Designing a helical minibinder against a PCRF domain-containing protein

The site on this PCRF domain-containing protein from Nitrospirales posed a problem of covering helices rich in aromatic and aliphatic side chains while accommodating the polar groups among them. The starting binder had 63 residues and laid two helices across this surface. All structures and binding outcomes here came from computation, and none from measurement.

Target: MDEQDLGVDKMSIDLKQHVQTLTEHMENFHQALETKAREIEISGGDQEIVGKLIMGTDAMKDSANIYLSWARHYVKLSDGGASEADEGEEDSADFQF

Starting binder: SSSPEALRMIEEIERLAEELLERKEEVIARLADSERERRRVVALYERVVRALEELGRIIREAN

Folding the sequences together gives this model.
Amino acid sequence: MDEQDLGVDKMSIDLKQHVQTLTEHMENFHQALETKAREIEISGGDQEIVGKLIMGTDAMKDSANIYLSWARHYVKLSDGGASEADEGEEDSADFQF
Amino acid sequence: SSSPEALRMIEEIERLAEELLERKEEVIARLADSERERRRVVALYERVVRALEELGRIIREAN
Repeated sequence: MDEQDLGVDKMSIDLKQHVQTLTEHMENFHQALETKAREIEISGGDQEIVGKLIMGTDAMKDSANIYLSWARHYVKLSDGGASEADEGEEDSADFQF
Repeated sequence: SSSPEALRMIEEIERLAEELLERKEEVIARLADSERERRRVVALYERVVRALEELGRIIREAN
């Protein structure tokens, strides 16, 4: 079974791999932040710090999702796709976390 | 106990985000309105970096 995906650019493959790697690191970091906040809360730590961690984590998640959403857009463009028109859904796709 | 590791995660993520920016710019250079697209992507990258830097400050404050 031969596939004729001969037009796949090394640049497109490299971009897709970078998006995946960054996504995975962001997911791991998100989990570490939630664990840290819980540890502080359970140990009777400063609840203002817990609140800041929660809000900062949400801000990071929002900015990261938008950045990664635009990266996916450019992956599609590098594959030769014209307006592959799913950009609105990318902002709602925090399932990457 | 995990604060030094979380700070190292921030550094690694910042490096990966910068590498992704460089790869995006290679694609953007082919677009007809590449300067506008470049400014948008740089602005989004900077927003991620600012969020990470603020988390780093909060993590250090927690210690």

Each design was made from, and compared with, the best so far, called the reference. Replacements always refer to the binder.

The Ala51Asn variant showed greatly reduced predicted binding. Ala51, in the second helix, had rested against target Met60. With the larger, polar asparagine, the model found no reliable pose, so contacts could not explain the loss. The starting binder remained the reference.

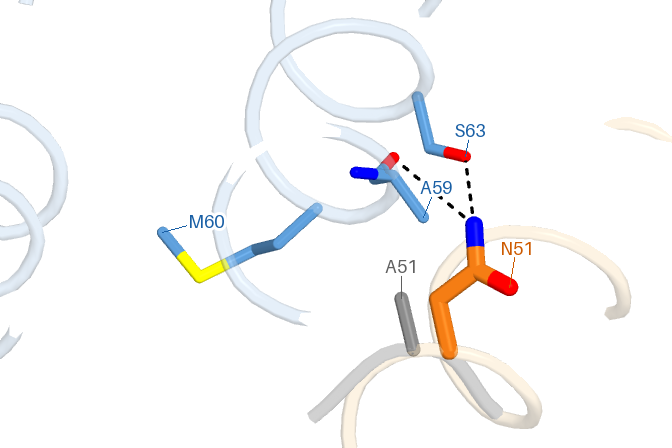
Ala51Asn near target Ala59, Met60 and Ser63, with the old side chain gray, the new one orange and target residues blue. These views use one predicted model apiece and draw its polar contacts as dashes; the text follows the consensus of the predictions, so the two can differ.

Were the binder to take on Ala6Leu and Ala51Asn together, the predicted result would be a large improvement in binding. Ala6, early in the first helix, had only grazed target Phe29, whereas leucine reached Phe29, Ala32 and Lys36. Asn51 now lay against target Ala59 and Met60 and hydrogen-bonded to Ser63 and the Ala59 backbone. Since asparagine alone had fared badly, the added nonpolar contact from leucine probably mattered, alone or in combination. This design became the reference.

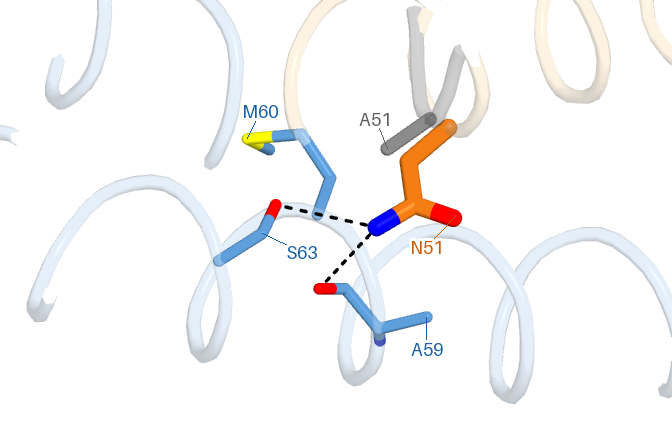
Ala51Asn beside target Ala59, Met60 and Ser63.

The Glu12Ala variant should, by the model, bind about as well as the reference. Both side chains in this first-helix position only brushed target His25, suggesting that the carboxylate contributed little. A salt bridge from binder Arg23 to target Asp14 also disappeared without evident cost. The reference was kept.

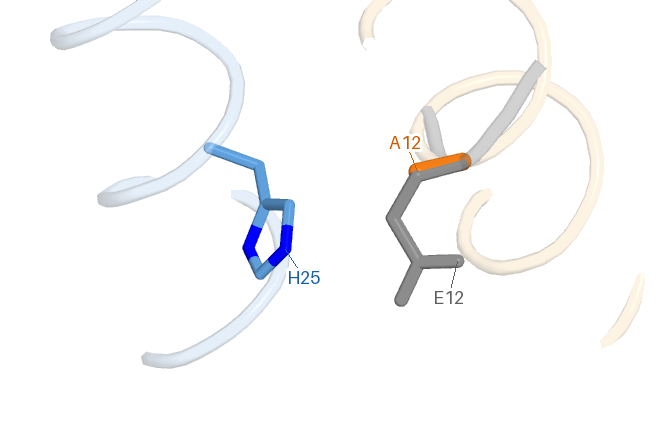
Glu12Ala beside target His25.

The variant with Leu6Lys and Arg40Val showed sharply reduced predicted binding and was discarded. Leu6 had covered target Phe29, Ala32 and Lys36, and Arg40, in the second helix, had leaned on target Trp70. No dependable pose emerged. A positive charge beside Phe29 and Lys36 was a plausible liability, but the two replacements were not separated.

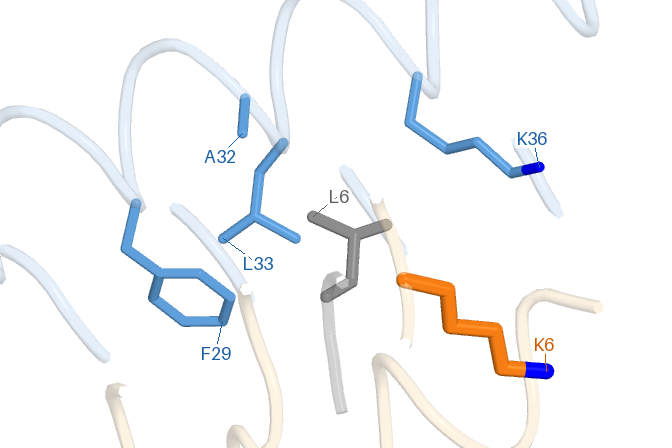
Leu6Lys, laid onto the earlier design's pose, with target Phe29, Ala32, Leu33 and Lys36.

With Glu12Asp, the expected result would be essentially no change in binding. The shorter acid stayed at the fringe of target His25, and the bridge from binder Arg23 to target Asp14 was again lost. Like alanine, aspartate was not adopted.

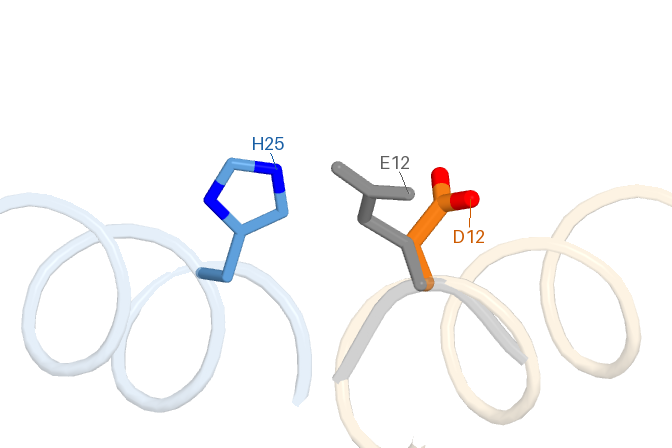
Glu12Asp beside target His25.

The Arg40Asp variant was expected to bind about as well as the reference, which stayed in place. Aspartate still touched target Trp70 despite the reversed charge, although the first helix lost some contact with target His18. Arginine thus seemed dispensable, which cast more suspicion on Leu6Lys in the earlier pair without clearing valine.

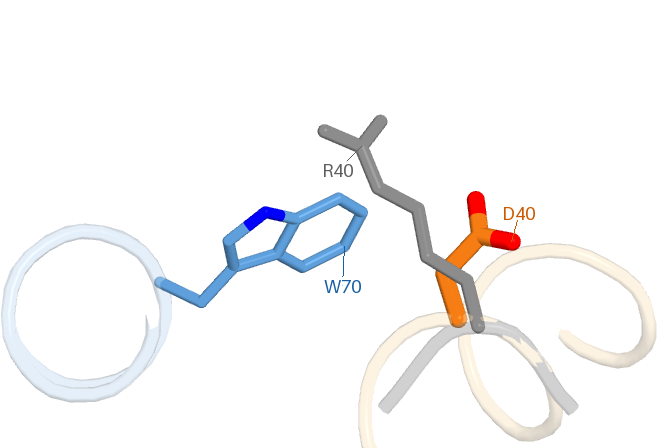
Arg40Asp beside target Trp70.

The variant with Met9Trp and Leu21Ala, both in the first helix, showed much weaker predicted binding and was dropped. Met9 had fitted against target Asn28, Phe29 and Ala32, while tryptophan exchanged Ala32 for His25. Ala21 scarcely reached target Tyr67, and the hydrogen bond from the binder backbone at that position was gone. Binder Leu44 also left Tyr67. The rigid indole, the smaller alanine or both could have unsettled the fit.

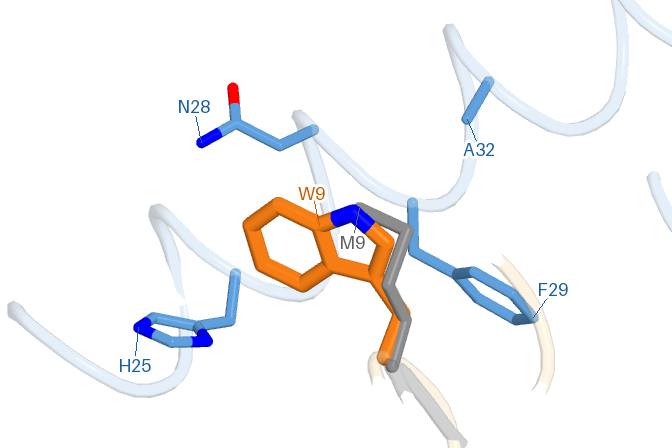
Met9Trp among target His25, Asn28, Phe29 and Ala32.

Were the binder to take on Glu61Ser, modelled binding would hardly change. Near the end of the second helix, Glu61 had contacted target Ile49 and formed a salt bridge with Lys52. Serine lost the bridge and nearly all the contact. This peripheral ion pair was perhaps worth little because water competes for exposed charges. The reference stood.

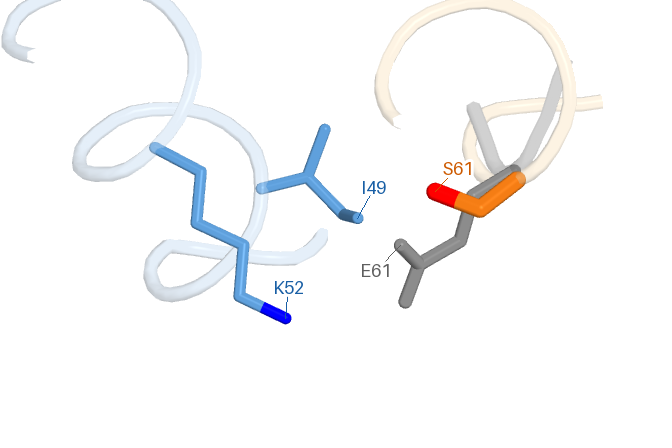
Glu61Ser near target Ile49 and Lys52.

The variant with Ser3Ala and Leu44Ala was predicted to bind as well as the reference and did not displace it. Ser3, near the amino terminus, had only skimmed target Lys36, and alanine made no lasting contact. Midway along the second helix, Leu44 had spanned target Ile66, Tyr67 and Trp70, while alanine retained only Tyr67. The contacts did not explain why losing this nonpolar surface cost so little.

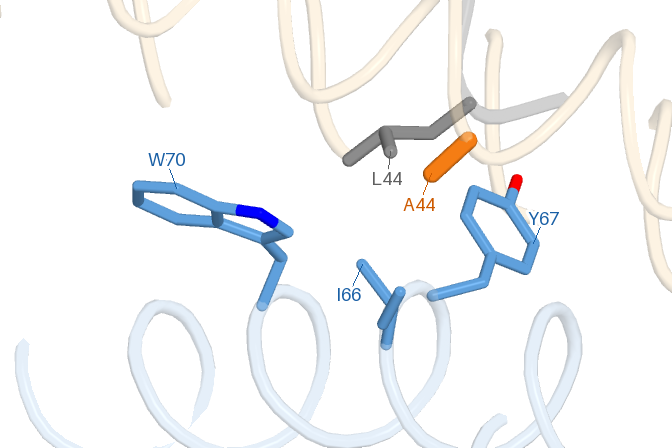
Leu44Ala near target Ile66, Tyr67 and Trp70.

The Ile58Trp variant showed reduced predicted binding and was set aside. Late in the second helix, isoleucine had sat against target Lys52 and Leu53. Tryptophan kept Lys52 but traded Leu53 for Gly56, and binder Glu61 lost its salt bridge. Because that bridge had already appeared expendable, a poor fit of the bulky ring was the likelier cause, despite a new contact between binder Ile59 and target Leu33.

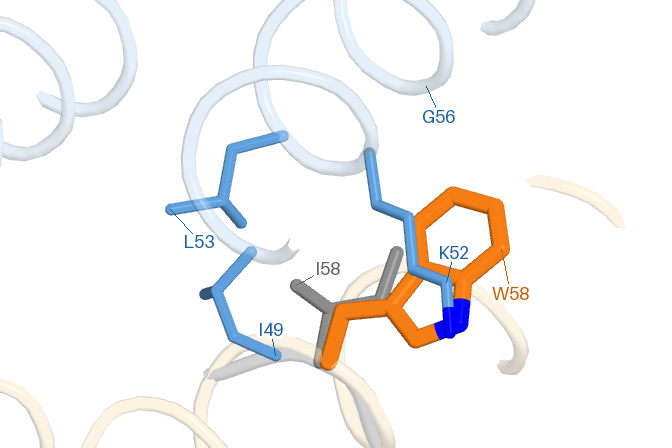
Ile58Trp among target Ile49, Lys52, Leu53 and Gly56.

Were the binder to take on Lys24Met, the result would be an improvement in predicted binding. In the reference, Lys24, late in the first helix, had contacted only target Tyr74. Methionine reached Tyr67 and Ala71 as well. A flexible, uncharged chain presumably suited this aromatic patch because it could settle in without taking a charge out of water. Although binder Leu16 and Glu19 lost some contacts, this design became the reference, carrying Leu6, Met24 and Asn51.

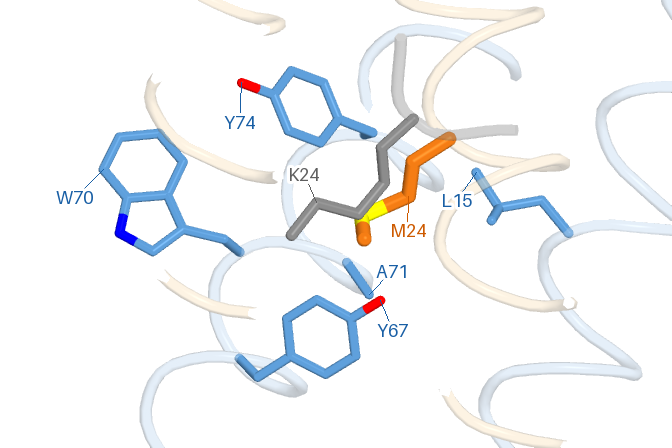
Lys24Met among target Leu15, Tyr67, Trp70, Ala71 and Tyr74.

The variant with Ala17Val and Leu20Met should, by prediction, bind as well as the new reference. In the middle of the first helix, Val17 kept the backbone hydrogen bond to target Tyr67 and added packing against it and Leu22. Met20 preserved leucine's contacts with target His18, Val19, Tyr67 and Ala71 and extended to Leu22 and Leu68. The extra contact brought no evident benefit, perhaps because the region was already well covered, and neither replacement was kept.

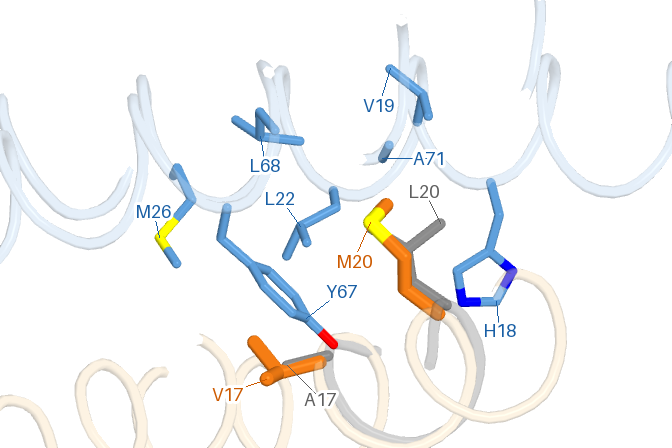
Leu20Met and Ala17Val among target His18, Val19, Leu22, Met26, Tyr67, Leu68 and Ala71.

The variant with Leu44Phe and Ala62Val showed essentially unchanged predicted binding. Phenylalanine held target Ile66 and Trp70 but lost Tyr67. At the binder's carboxyl end, valine firmed up a faint contact with target Ile40 and left Ile49. These exchanges may have balanced, or mattered little, and the reference was retained.

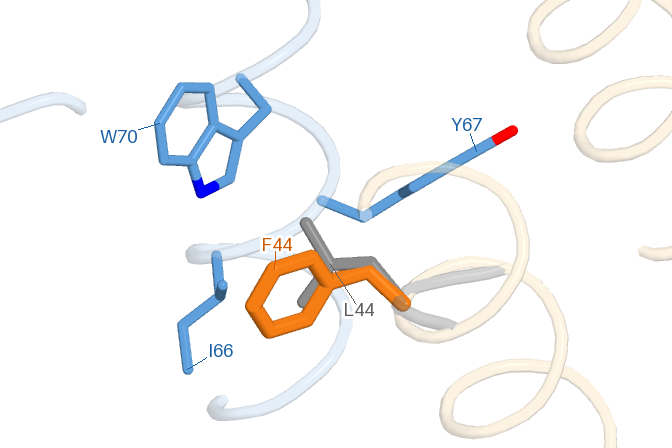
Leu44Phe near target Ile66, Tyr67 and Trp70.

With Glu61Tyr, the computed result would be no appreciable change in binding. Tyrosine lay against target Ile49, joined by binder Ala62, but could not form the salt bridge with target Lys52. As with serine, the charge seemed unnecessary, and the replacement was not carried forward.

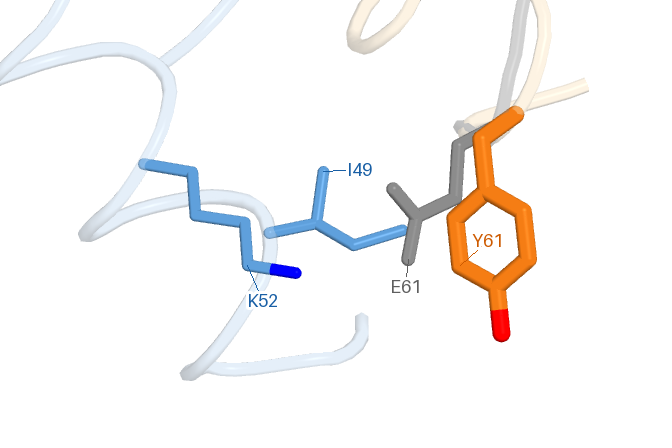
Glu61Tyr near target Ile49 and Lys52.

The variant with Ile58Thr and Ile59Leu was expected to match the reference in binding and was not adopted. Threonine, branched like isoleucine, preserved the contacts with target Lys52 and Leu53. Ile59 had been only loosely near target Leu33 and Leu53, and leucine settled against the latter. Taken with the tryptophan result, this suggested that compact shape mattered more than hydrophobicity at position 58, though Leu59 might have compensated.

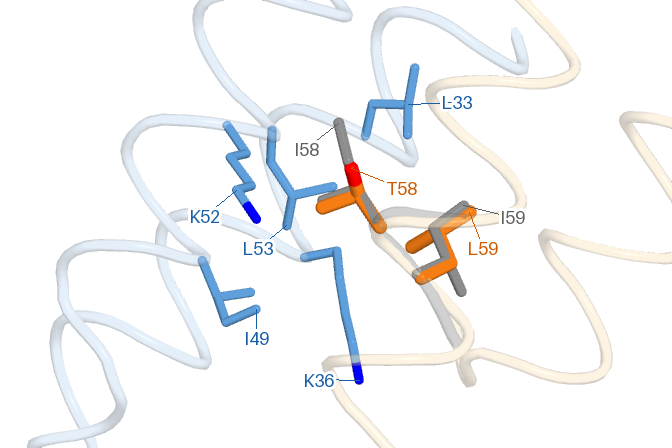
Ile58Thr and Ile59Leu near target Leu33, Lys36, Ile49, Lys52 and Leu53.

The Asn51Ala variant showed about the same predicted binding as the reference. Restoring alanine removed the hydrogen bonds to target Ser63 and the Ala59 backbone, leaving contact with Met60. Those bonds therefore seemed to add little, which pointed to Leu6 as the source of the earlier large gain. Why asparagine had been so costly in the starting binder remained unexplained. The reference kept Asn51.

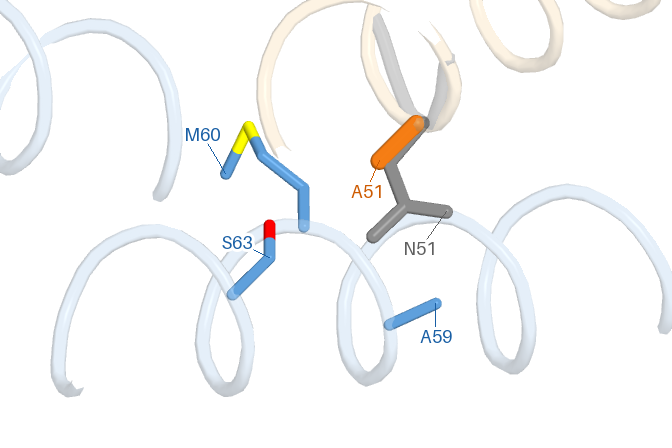
Asn51Ala beside target Ala59, Met60 and Ser63.

Were the binder to take on Arg23Asp and Leu55Ile, predicted binding would stay about level. Arg23, in the first helix, had lain along target Leu15 and His18, while aspartate gave up Leu15 and hydrogen-bonded to His18. In the second helix, Ile55 matched leucine's contacts with target Phe29, Leu33, Gly56 and Met60, as suited an equally nonpolar isomer. The reference was unchanged.

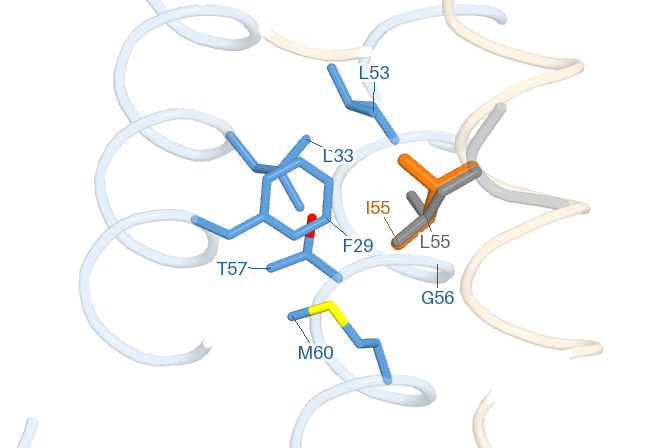
Leu55Ile among target Phe29, Leu33, Leu53, Gly56, Thr57 and Met60.

The variant with Glu12Phe and Tyr45Val should, in the model, bind about as well as the reference. Phenylalanine made fuller contact with target His25 than glutamate had, and valine, in the second helix, still met target Tyr67. The contact apparently did not require a ring at position 45. Neither replacement was kept.

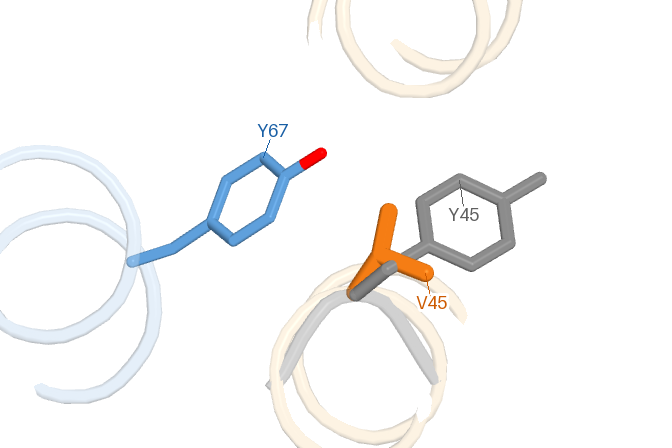
Tyr45Val beside target Tyr67.

The best design overall carried Ala6Leu, Lys24Met and Ala51Asn. It had a confidently modelled interface and was predicted to bind far better than the starting binder.

Final binder: SSSPELLRMIEEIERLAEELLERMEEVIARLADSERERRRVVALYERVVRNLEELGRIIREAN

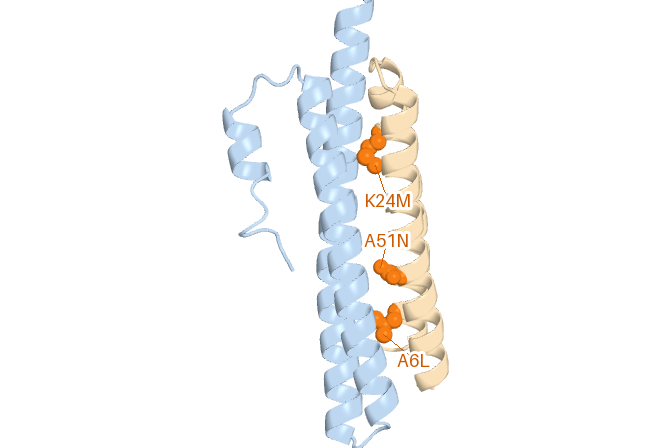
The final complex, with the target pale blue, the binder pale orange and side chains that differ from the start as orange spheres.

The predictions favored medium-sized nonpolar side chains over the target's aromatic patches, chiefly leucine at binder position 6 against target Phe29 and Ala32, and methionine at 24 against target Tyr67, Ala71 and Tyr74. Binder Met9, Ile10, Ile13, Leu52 and Leu55 completed the cover of Phe29, while Leu20, Val48 and the backbone at 17 and 21 engaged Tyr67, although none of these was tested alone. Leucine or isoleucine suited position 55, leucine or methionine 20, and a compact branched residue 58. Positions 12, 44 and 61 accepted varied side chains, and neither the salt bridge at 61 nor the hydrogen bonds at 51 appeared necessary. The predictions disfavored tryptophan at 58, asparagine at 51 in the starting binder, and the pairs Leu6Lys with Arg40Val and Met9Trp with Leu21Ala.